# Mutating a nanobody against a Priestia thermonuclease family protein

Target, a thermonuclease family protein from Priestia (possibly one domain of it): MRIHVVRVIDGDTIEGEFFKKILEVEVRFKVHFRFMGIDAPEKTGETKPLGLASMEYLKQRIEGKKVKVKVLGKDKYGRWLAYVFFEGVNINDELVEKGYAIYRTY

Starting binder, a 113-residue nanobody (VHH): DVQLQASGGGSVQAGGSLRLSCVASQNLPPGIIMGWYRQVPGSQRERVALIGGRITYYAGSVEGRFTISRDNAKNSIYLQMNNLKPEDSAVYYCRAFGGTDYWGQGTQVTVSS

Structure prediction before any mutation:
């Protein structure tokens, strides 16, 4: 699905919006999307300088843009777990390849 | 369990250089955050430098003089300390950030006038 990136919350979480037609009415949805399978540094506490760097990179990359998401589920906080694609690039993988996040090990 | 082994401490005159090493006992994820901290007796540990995948951070007091680096093939990080000052004297600790925090044993750095 396609969404508009309203804001980047941190290095692995965004707020996105999209529209759906329900009973002939267009309804706007705003949802927090969590990047599936990766972890960015926390932007608070001991890793704050690195967490802010990851957030700023992601902001520059996709904030205010239209992106494609593949939703795989929801977490316990109600965030939609997704792979995020921009200009044909998997941004989840790009963040890891550029050093702004790591893959989860489970 | 991951164990971290820090080494390379010693005594040096002001203006000198030292290189600290920290080796992990097993492979770590390539982008895991690691860093160096230091502690003077009676004070809290202070953050000196961090390294993530590609990005680094330095405390203002050491920026321009210290360089953190990583060798993933050797599961190691390093701290190159140049133009050392007496106020850099401390016990230096390495740290890896995972699901559980991992700390190395300290290595003493002593800088004399």
């Amino acid at each position: 699905m396609r969404i508009h990136v309203v804001r980047v919350i941190d290095g692995d979480t965004i707020e996105g919006e999209f529209f759906k037609k329900i009973l002939e009415v267009e309804v706007r949805f705003k949802v927090h999307f969590r990047f599936m399978g990766i972890d960015a540094p926390e932007k608070t506490g001991e890793t704050k300088p690195l967490g802010l760097a990851s957030m700023e990179y992601l902001k520059q990359r996709i904030e205010g843009k239209k992106v494609k998401v593949k939703v795989l589920g929801k977490d316990k906080y109600g965030r939609w777990l997704a792979y995020v694609f921009f200009e044909g690039v998997n941004i989840n993988d790009e963040l890891v390849e550029k050093g702004y996040a790591i893959y989860r090990t489970y | 369990d991951v164990q971290l082994q820090a080494s390379g401490g010693g005594s040096v005159q002001a203006g000198g250089s030292l290189r600290l090493s920290c080796v992990a006992s097993q492979n770590l994820p390539p982008g895991i955050i690691m860093g160096w901290y230091r502690q003077v007796p009676g004070s809290q540990r202070e953050r000196v430098a961090l390294i993530g995948g590609r990005i680094t951070y330095y405390a203002g007091s050491v920026e321009g003089r210290f360089t953190i680096s990583r060798d993933n093939a050797k599961n190691s990080i390093y701290l190159q300390m140049n133009n050392l000052k007496p106020e850099d004297s401390a016990v230096y600790y390495c740290r890896a950030f995972g699901g559980t925090d991992y700390w190395g044993q300290g290595t003493q750095v002593t800088v004399s006038s």

The site on the target comprised helical residues P49, L50, A53, S54, V96, E97 and K98, along with loop residues D39, P41, E46, T47, G99, Y100, A101 and I102. Numbering runs sequentially along each chain rather than following an antibody scheme, and every mutation is in the binder.

All structures and changes in binding here were computed, not measured. The starting nanobody, which was the first running best, could not be placed reliably on the target.

## Trial 1: R54K+Y57V

Variant R54K+Y57V was predicted to behave as a binder roughly equivalent to the running best. Unlike the start, it could be placed on the target, with two CDR2 contacts at the mutated positions: K54 grazed target G99, and V57 lay against target P49. Lysine kept the positive charge, while valine replaced an aromatic ring with a small hydrophobic group. These contacts brought no clear gain, and the starting sequence stayed.

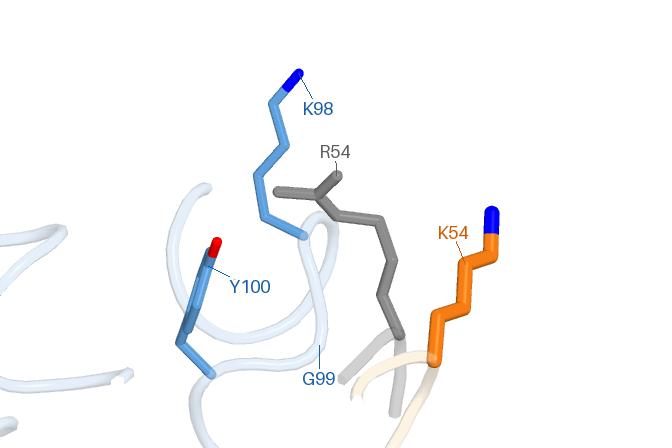
R54K near target K98, G99 and Y100, with the old side chain in gray, the new one in orange and target residues in blue. The close-ups each come from a single predicted structure, whose polar contacts are dashed; some don't hold up in repeat predictions, and the text doesn't count them.

## Trial 2: G52I

In the G52I variant, predicted recognition of the target was poorer than in the running best. Isoleucine put a branched hydrophobic side chain on a flexible CDR2 glycine. Neither version had a dependable binding mode, so no contact could explain the drop.

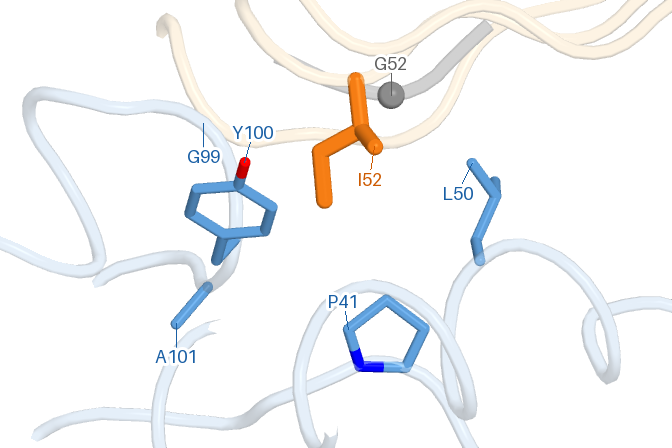
G52I with target P41, L50, G99, Y100 and A101.

## Trial 3: G53W+F97L

Of the two, the running best and the G53W+F97L variant, the better predicted binder was the running best. The pair added a large ring to CDR2 and removed one from CDR3. The binder's position remained uncertain, and the mutations' effects could not be separated.

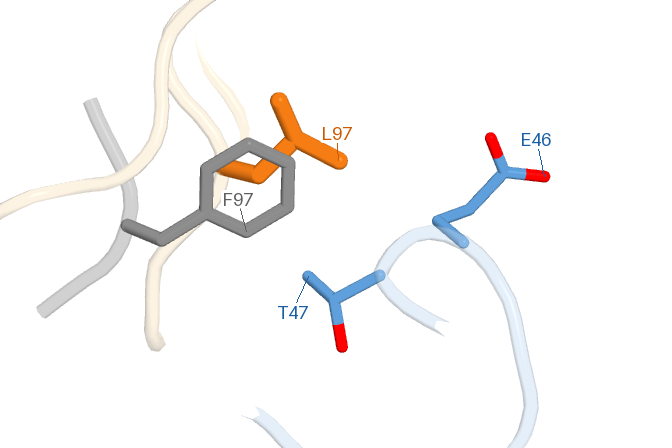
F97L beside target E46 and T47.

## Trial 4: G53K

As a variant of the running best, G53K was a weaker binder in the prediction. A long, positively charged side chain at this CDR2 position did not settle the nanobody on the target, leaving no contacts to interpret.

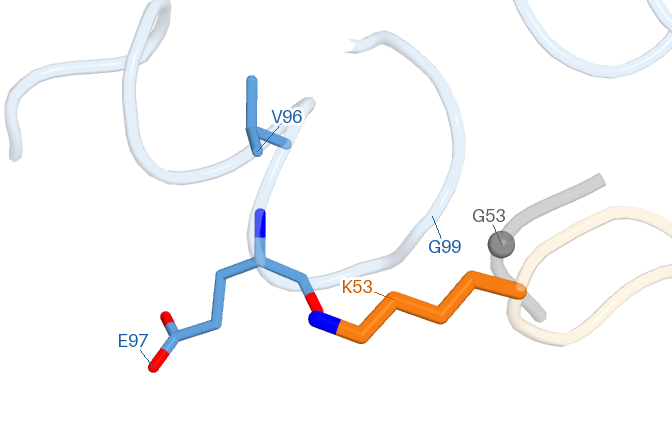
G53K with target V96, E97 and G99.

## Trial 5: G52L

Variant G52L was modelled as a compromised binder, again with no trustworthy placement. Leucine branches farther from the backbone than isoleucine, yet both lost to glycine, suggesting that aliphatic bulk at 52 was not enough to anchor CDR2.

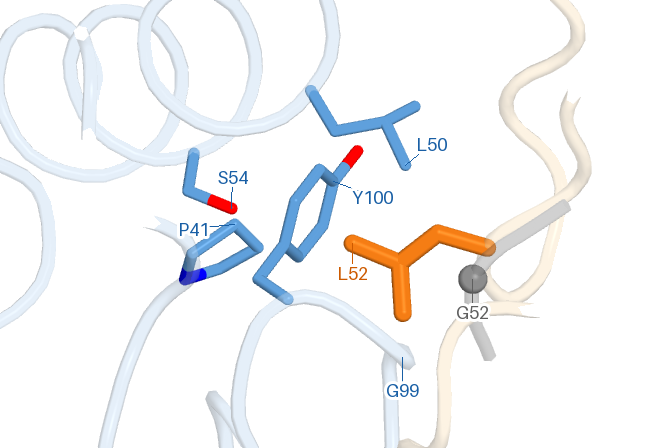
G52L with target P41, L50, S54, G99 and Y100.

## Trial 6: P29F

With P29F, computed recognition of the target fell below that of the running best. The mutation exchanged a backbone-constraining CDR1 proline for an aromatic residue. It may have loosened the loop, but the complex was too uncertain to say.

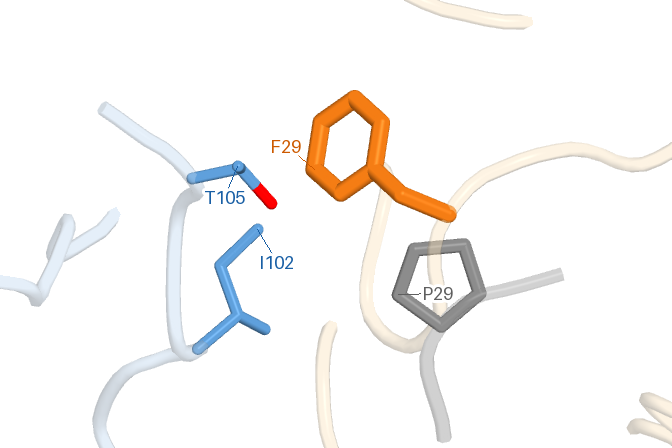
P29F near target I102 and T105.

## Trial 7: G52W+G53R

Between the running best and G52W+G53R, the better predicted binder was the variant. Where the glycine pair had given no reliable complex, CDR2 now had a defined seat. W52 packed against target P41, L50, Y100, A101 and I102. R53 hydrogen-bonded to the backbone of target V96 and rested against target G99 and I102.

A broad indole suits such a largely nonpolar patch, and arginine can lay its chain along a surface while donating a hydrogen bond to a backbone carbonyl. This trial could not divide the credit between them. Both were carried forward.

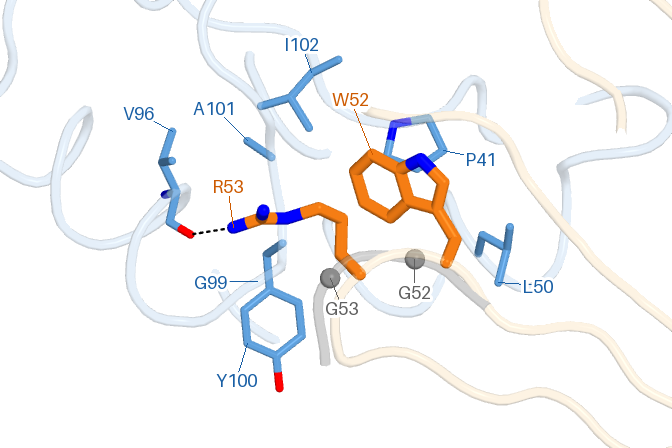
G52W+G53R with target P41, L50, V96, G99, Y100, A101 and I102.

## Trial 8: I33V+I55V

As a variant of the running best, I33V+I55V was predicted to be a far weaker binder. I33 in CDR1 had contacted target T47 and L50, while I55 in CDR2 had covered target L50, A53 and Y100. Each substitution removed just one carbon, yet the complex was no longer reliably defined. Thinner packing around target L50 was a plausible cause, though either mutation might have been responsible.

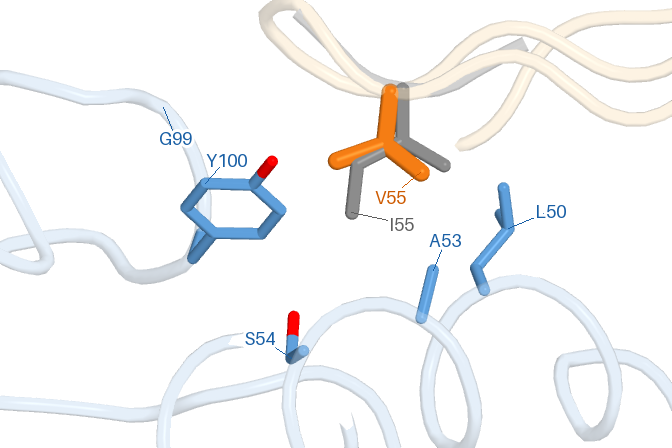
I55V with target L50, A53, S54, G99 and Y100.

## Trial 9: I33H+R53N

Variant I33H+R53N behaved as a compromised binder in the modelling. H33 kept isoleucine's contacts with target T47 and L50. N53 still touched target G99, but gave up arginine's contact with target I102 and its bond to V96, instead hydrogen-bonding to the backbone of target G99 and A101.

Elsewhere, binder W52 gained target A40, binder F97 gained target T47, and binder I55 traded target A53 for G99. The new contacts evidently did not compensate. A polar histidine beside target L50 or the shorter reach of asparagine could each have hurt.

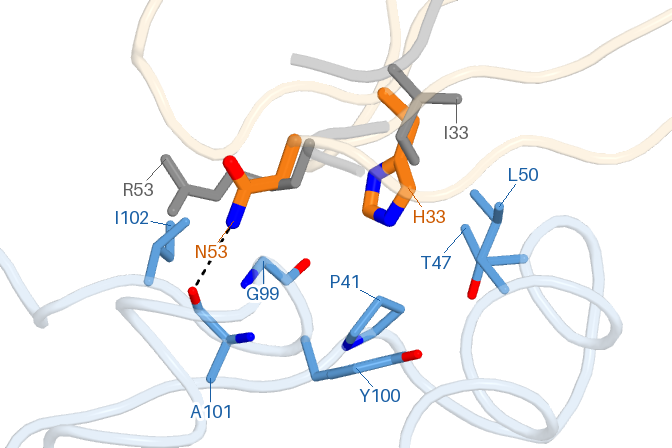
I33H+R53N with target P41, T47, L50, G99, Y100, A101 and I102.

## Trial 10: I33V

In the I33V variant, predicted recognition of the target improved over the running best. V33 held on to target L50 but no longer reached target T47, which binder F97 now contacted. The smaller side chain may have given the CDR3 ring room while keeping nonpolar packing on the leucine. F97 had also reached T47 in trial 9, so that contact alone was no guarantee.

I33V was kept. Its result pointed to I55V, alone or in combination, as the problem in trial 8.

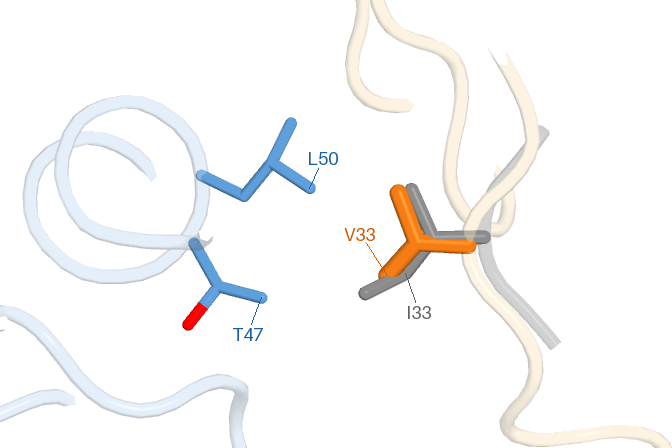
I33V beside target T47 and L50.

## Trial 11: G98K

Of the running best and G98K, the variant was the better predicted binder. Neither glycine nor lysine at this CDR3 position made a persistent contact with the target, so the interface did not explain the gain. Altered loop flexibility or overall charge were only possibilities. G98K joined the running best.

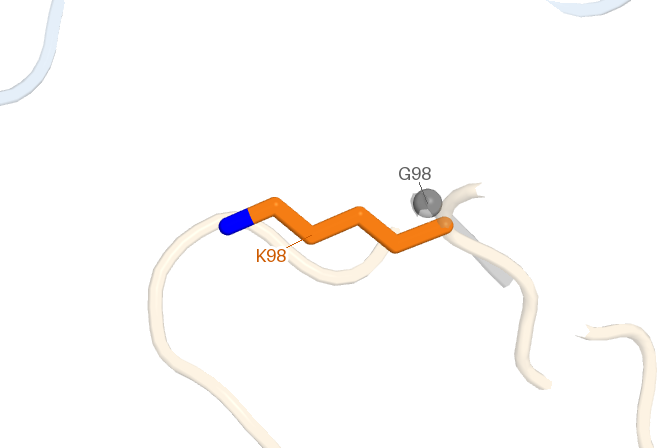
G98K, with no target residue close enough to be drawn.

## Trial 12: W52Y

Relative to the running best, W52Y was expected to be a weaker binder. Tyrosine retained target P41 and L50 but lost tryptophan's contacts with target Y100, A101 and I102. Binder R53 picked up a hydrogen bond to the backbone of target A101, which did not make up the difference. A single ring appeared too small to span both sides of the patch.

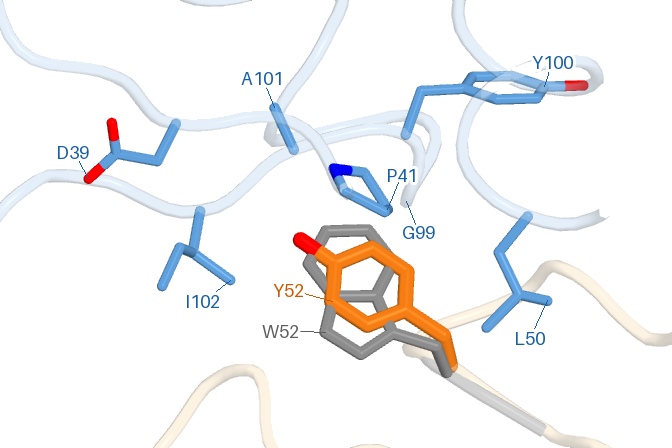
W52Y with target D39, P41, L50, G99, Y100, A101 and I102.

## Trial 13: Y57R

Variant Y57R was predicted to be a compromised binder. Arginine contacted target P49 as tyrosine had, and binder L50 now touched that proline too. However, framework residue R47 lost its hydrogen bond to the backbone of target E46. An uncharged side chain may suit the proline better, or the extra positive charge may have disturbed binder R47.

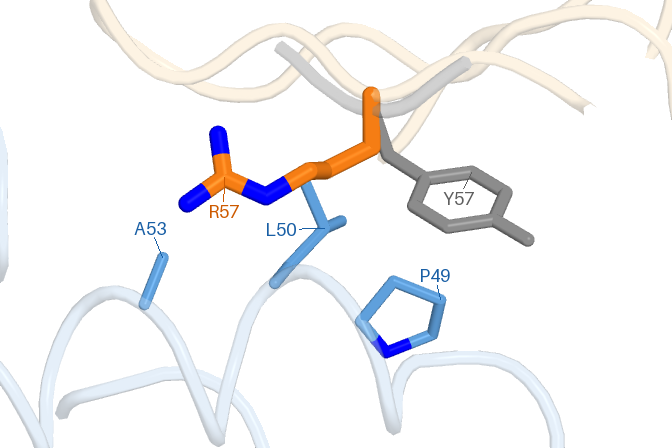
Y57R with target P49, L50 and A53.

## Trial 14: G31L

In the G31L variant, modelled recognition was far poorer than in the running best. G31 in CDR1 had only brushed target I102, whereas leucine packed against it. That seemingly favorable hydrophobic contact did not explain the result. The loop may have needed glycine's backbone freedom, or lacked room for a side chain.

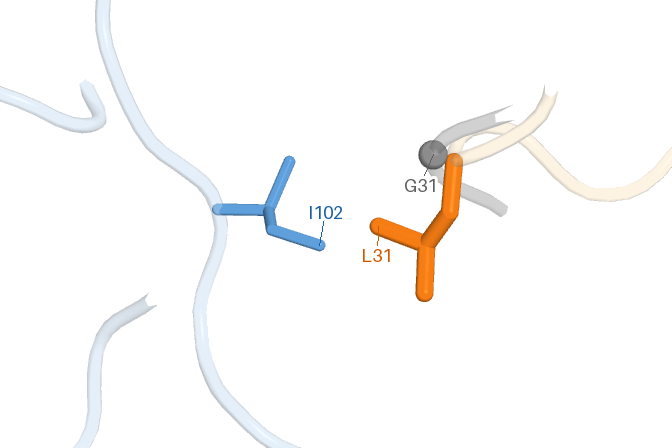
G31L beside target I102.

## Trial 15: L50P

Between the running best and L50P, the better predicted binder was the running best, by a wide margin. Binder L50 in CDR2 had packed against the target's own L50, and with proline the nanobody lost its reliable placement. Proline shortens the side chain and removes a backbone NH, so it probably both weakened the packing and distorted the strand.

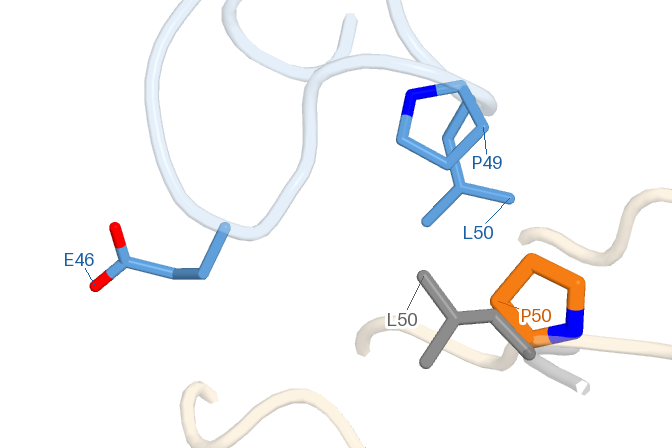
Binder L50P with target E46, P49 and L50.

## Trial 16: W52L

As a variant of the running best, W52L was a far weaker binder in the prediction. Tryptophan had bridged target P41 and L50 to the Y100–I102 loop, but leucine left no credible binding mode. Hydrophobicity without a broad, flat surface seemed insufficient, consistent with the milder loss for tyrosine.

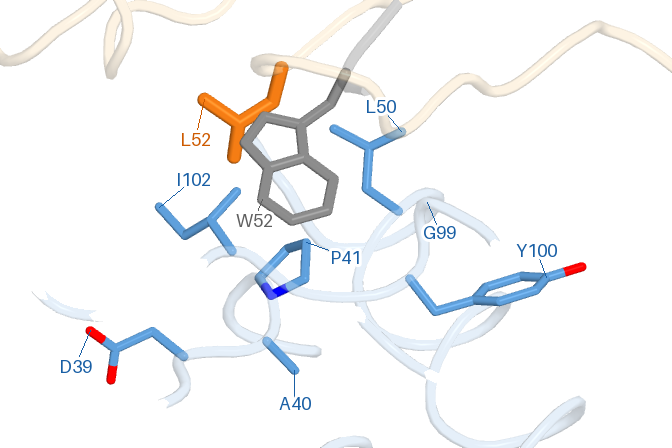
W52L with target D39, A40, P41, L50, G99, Y100 and I102.

## Trial 17: W52I+R95K

Variant W52I+R95K was modelled as a severely compromised binder. Besides W52's packing, the running best had a salt bridge from R95 in CDR3 to target E46, and neither could be traced in the poorly defined variant complex. Lysine preserves charge but lacks arginine's forked hydrogen-bonding geometry. Given W52L, losing the indole could have accounted for the drop, so the effect of R95K remained unknown.

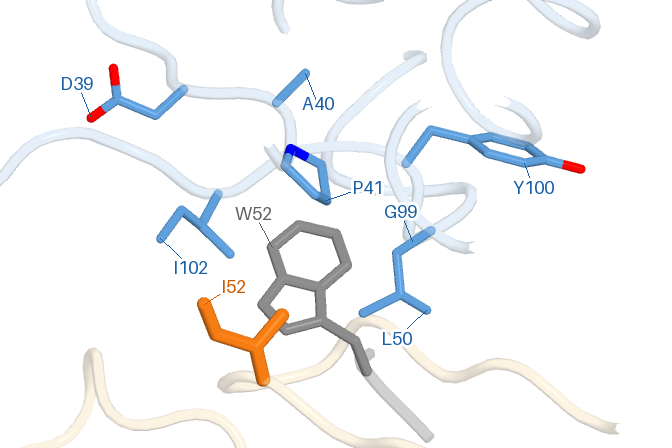
W52I with target D39, A40, P41, L50, G99, Y100 and I102.

## The final design: I33V+G52W+G53R+G98K

The overall best, reached in trial 11: DVQLQASGGGSVQAGGSLRLSCVASQNLPPGIVMGWYRQVPGSQRERVALIWRRITYYAGSVEGRFTISRDNAKNSIYLQMNNLKPEDSAVYYCRAFKGTDYWGQGTQVTVSS

It was predicted to bind far better than the start, although its modelled interface was only moderately certain.

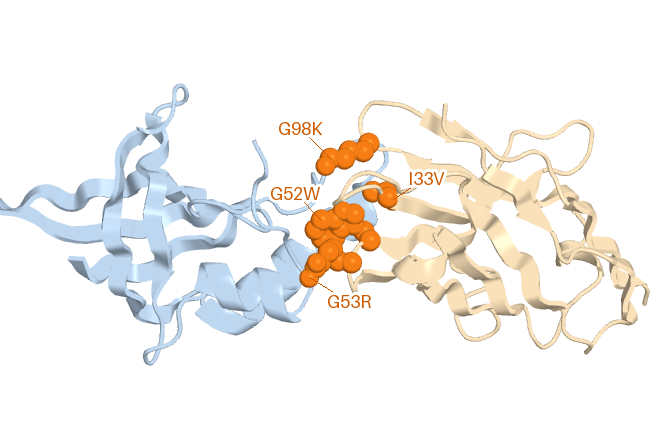
The whole final complex, with the target pale blue, the binder pale orange and side chains that differ from the start shown as orange spheres.

## What this target wants from a binder

The predictions favor a hydrophobic center supplied mainly by CDR2. Tryptophan at binder 52 had the clearest support, spanning target P41, L50, Y100, A101 and I102. Around it, they favor valine at 33, leucine at 50 and probably isoleucine at 55, all against target L50, with tyrosine at 57 on target P49.

At the edges, the favored model used arginines: binder R53 bonded to the backbone of target V96, R47 to the backbone of target E46, and R95 formed a salt bridge with E46. Binder F97 packed on target E46 and T47, and R54 on target G99. None of these was tested alone in the final design. Lysine at binder 98 was also favored, for no evident structural reason.

The predictions argue against smaller side chains in place of W52, proline at binder 50, arginine at 57 and leucine in place of G31. Extra contacts did not reliably improve predicted binding, especially when they came at the expense of the existing packing.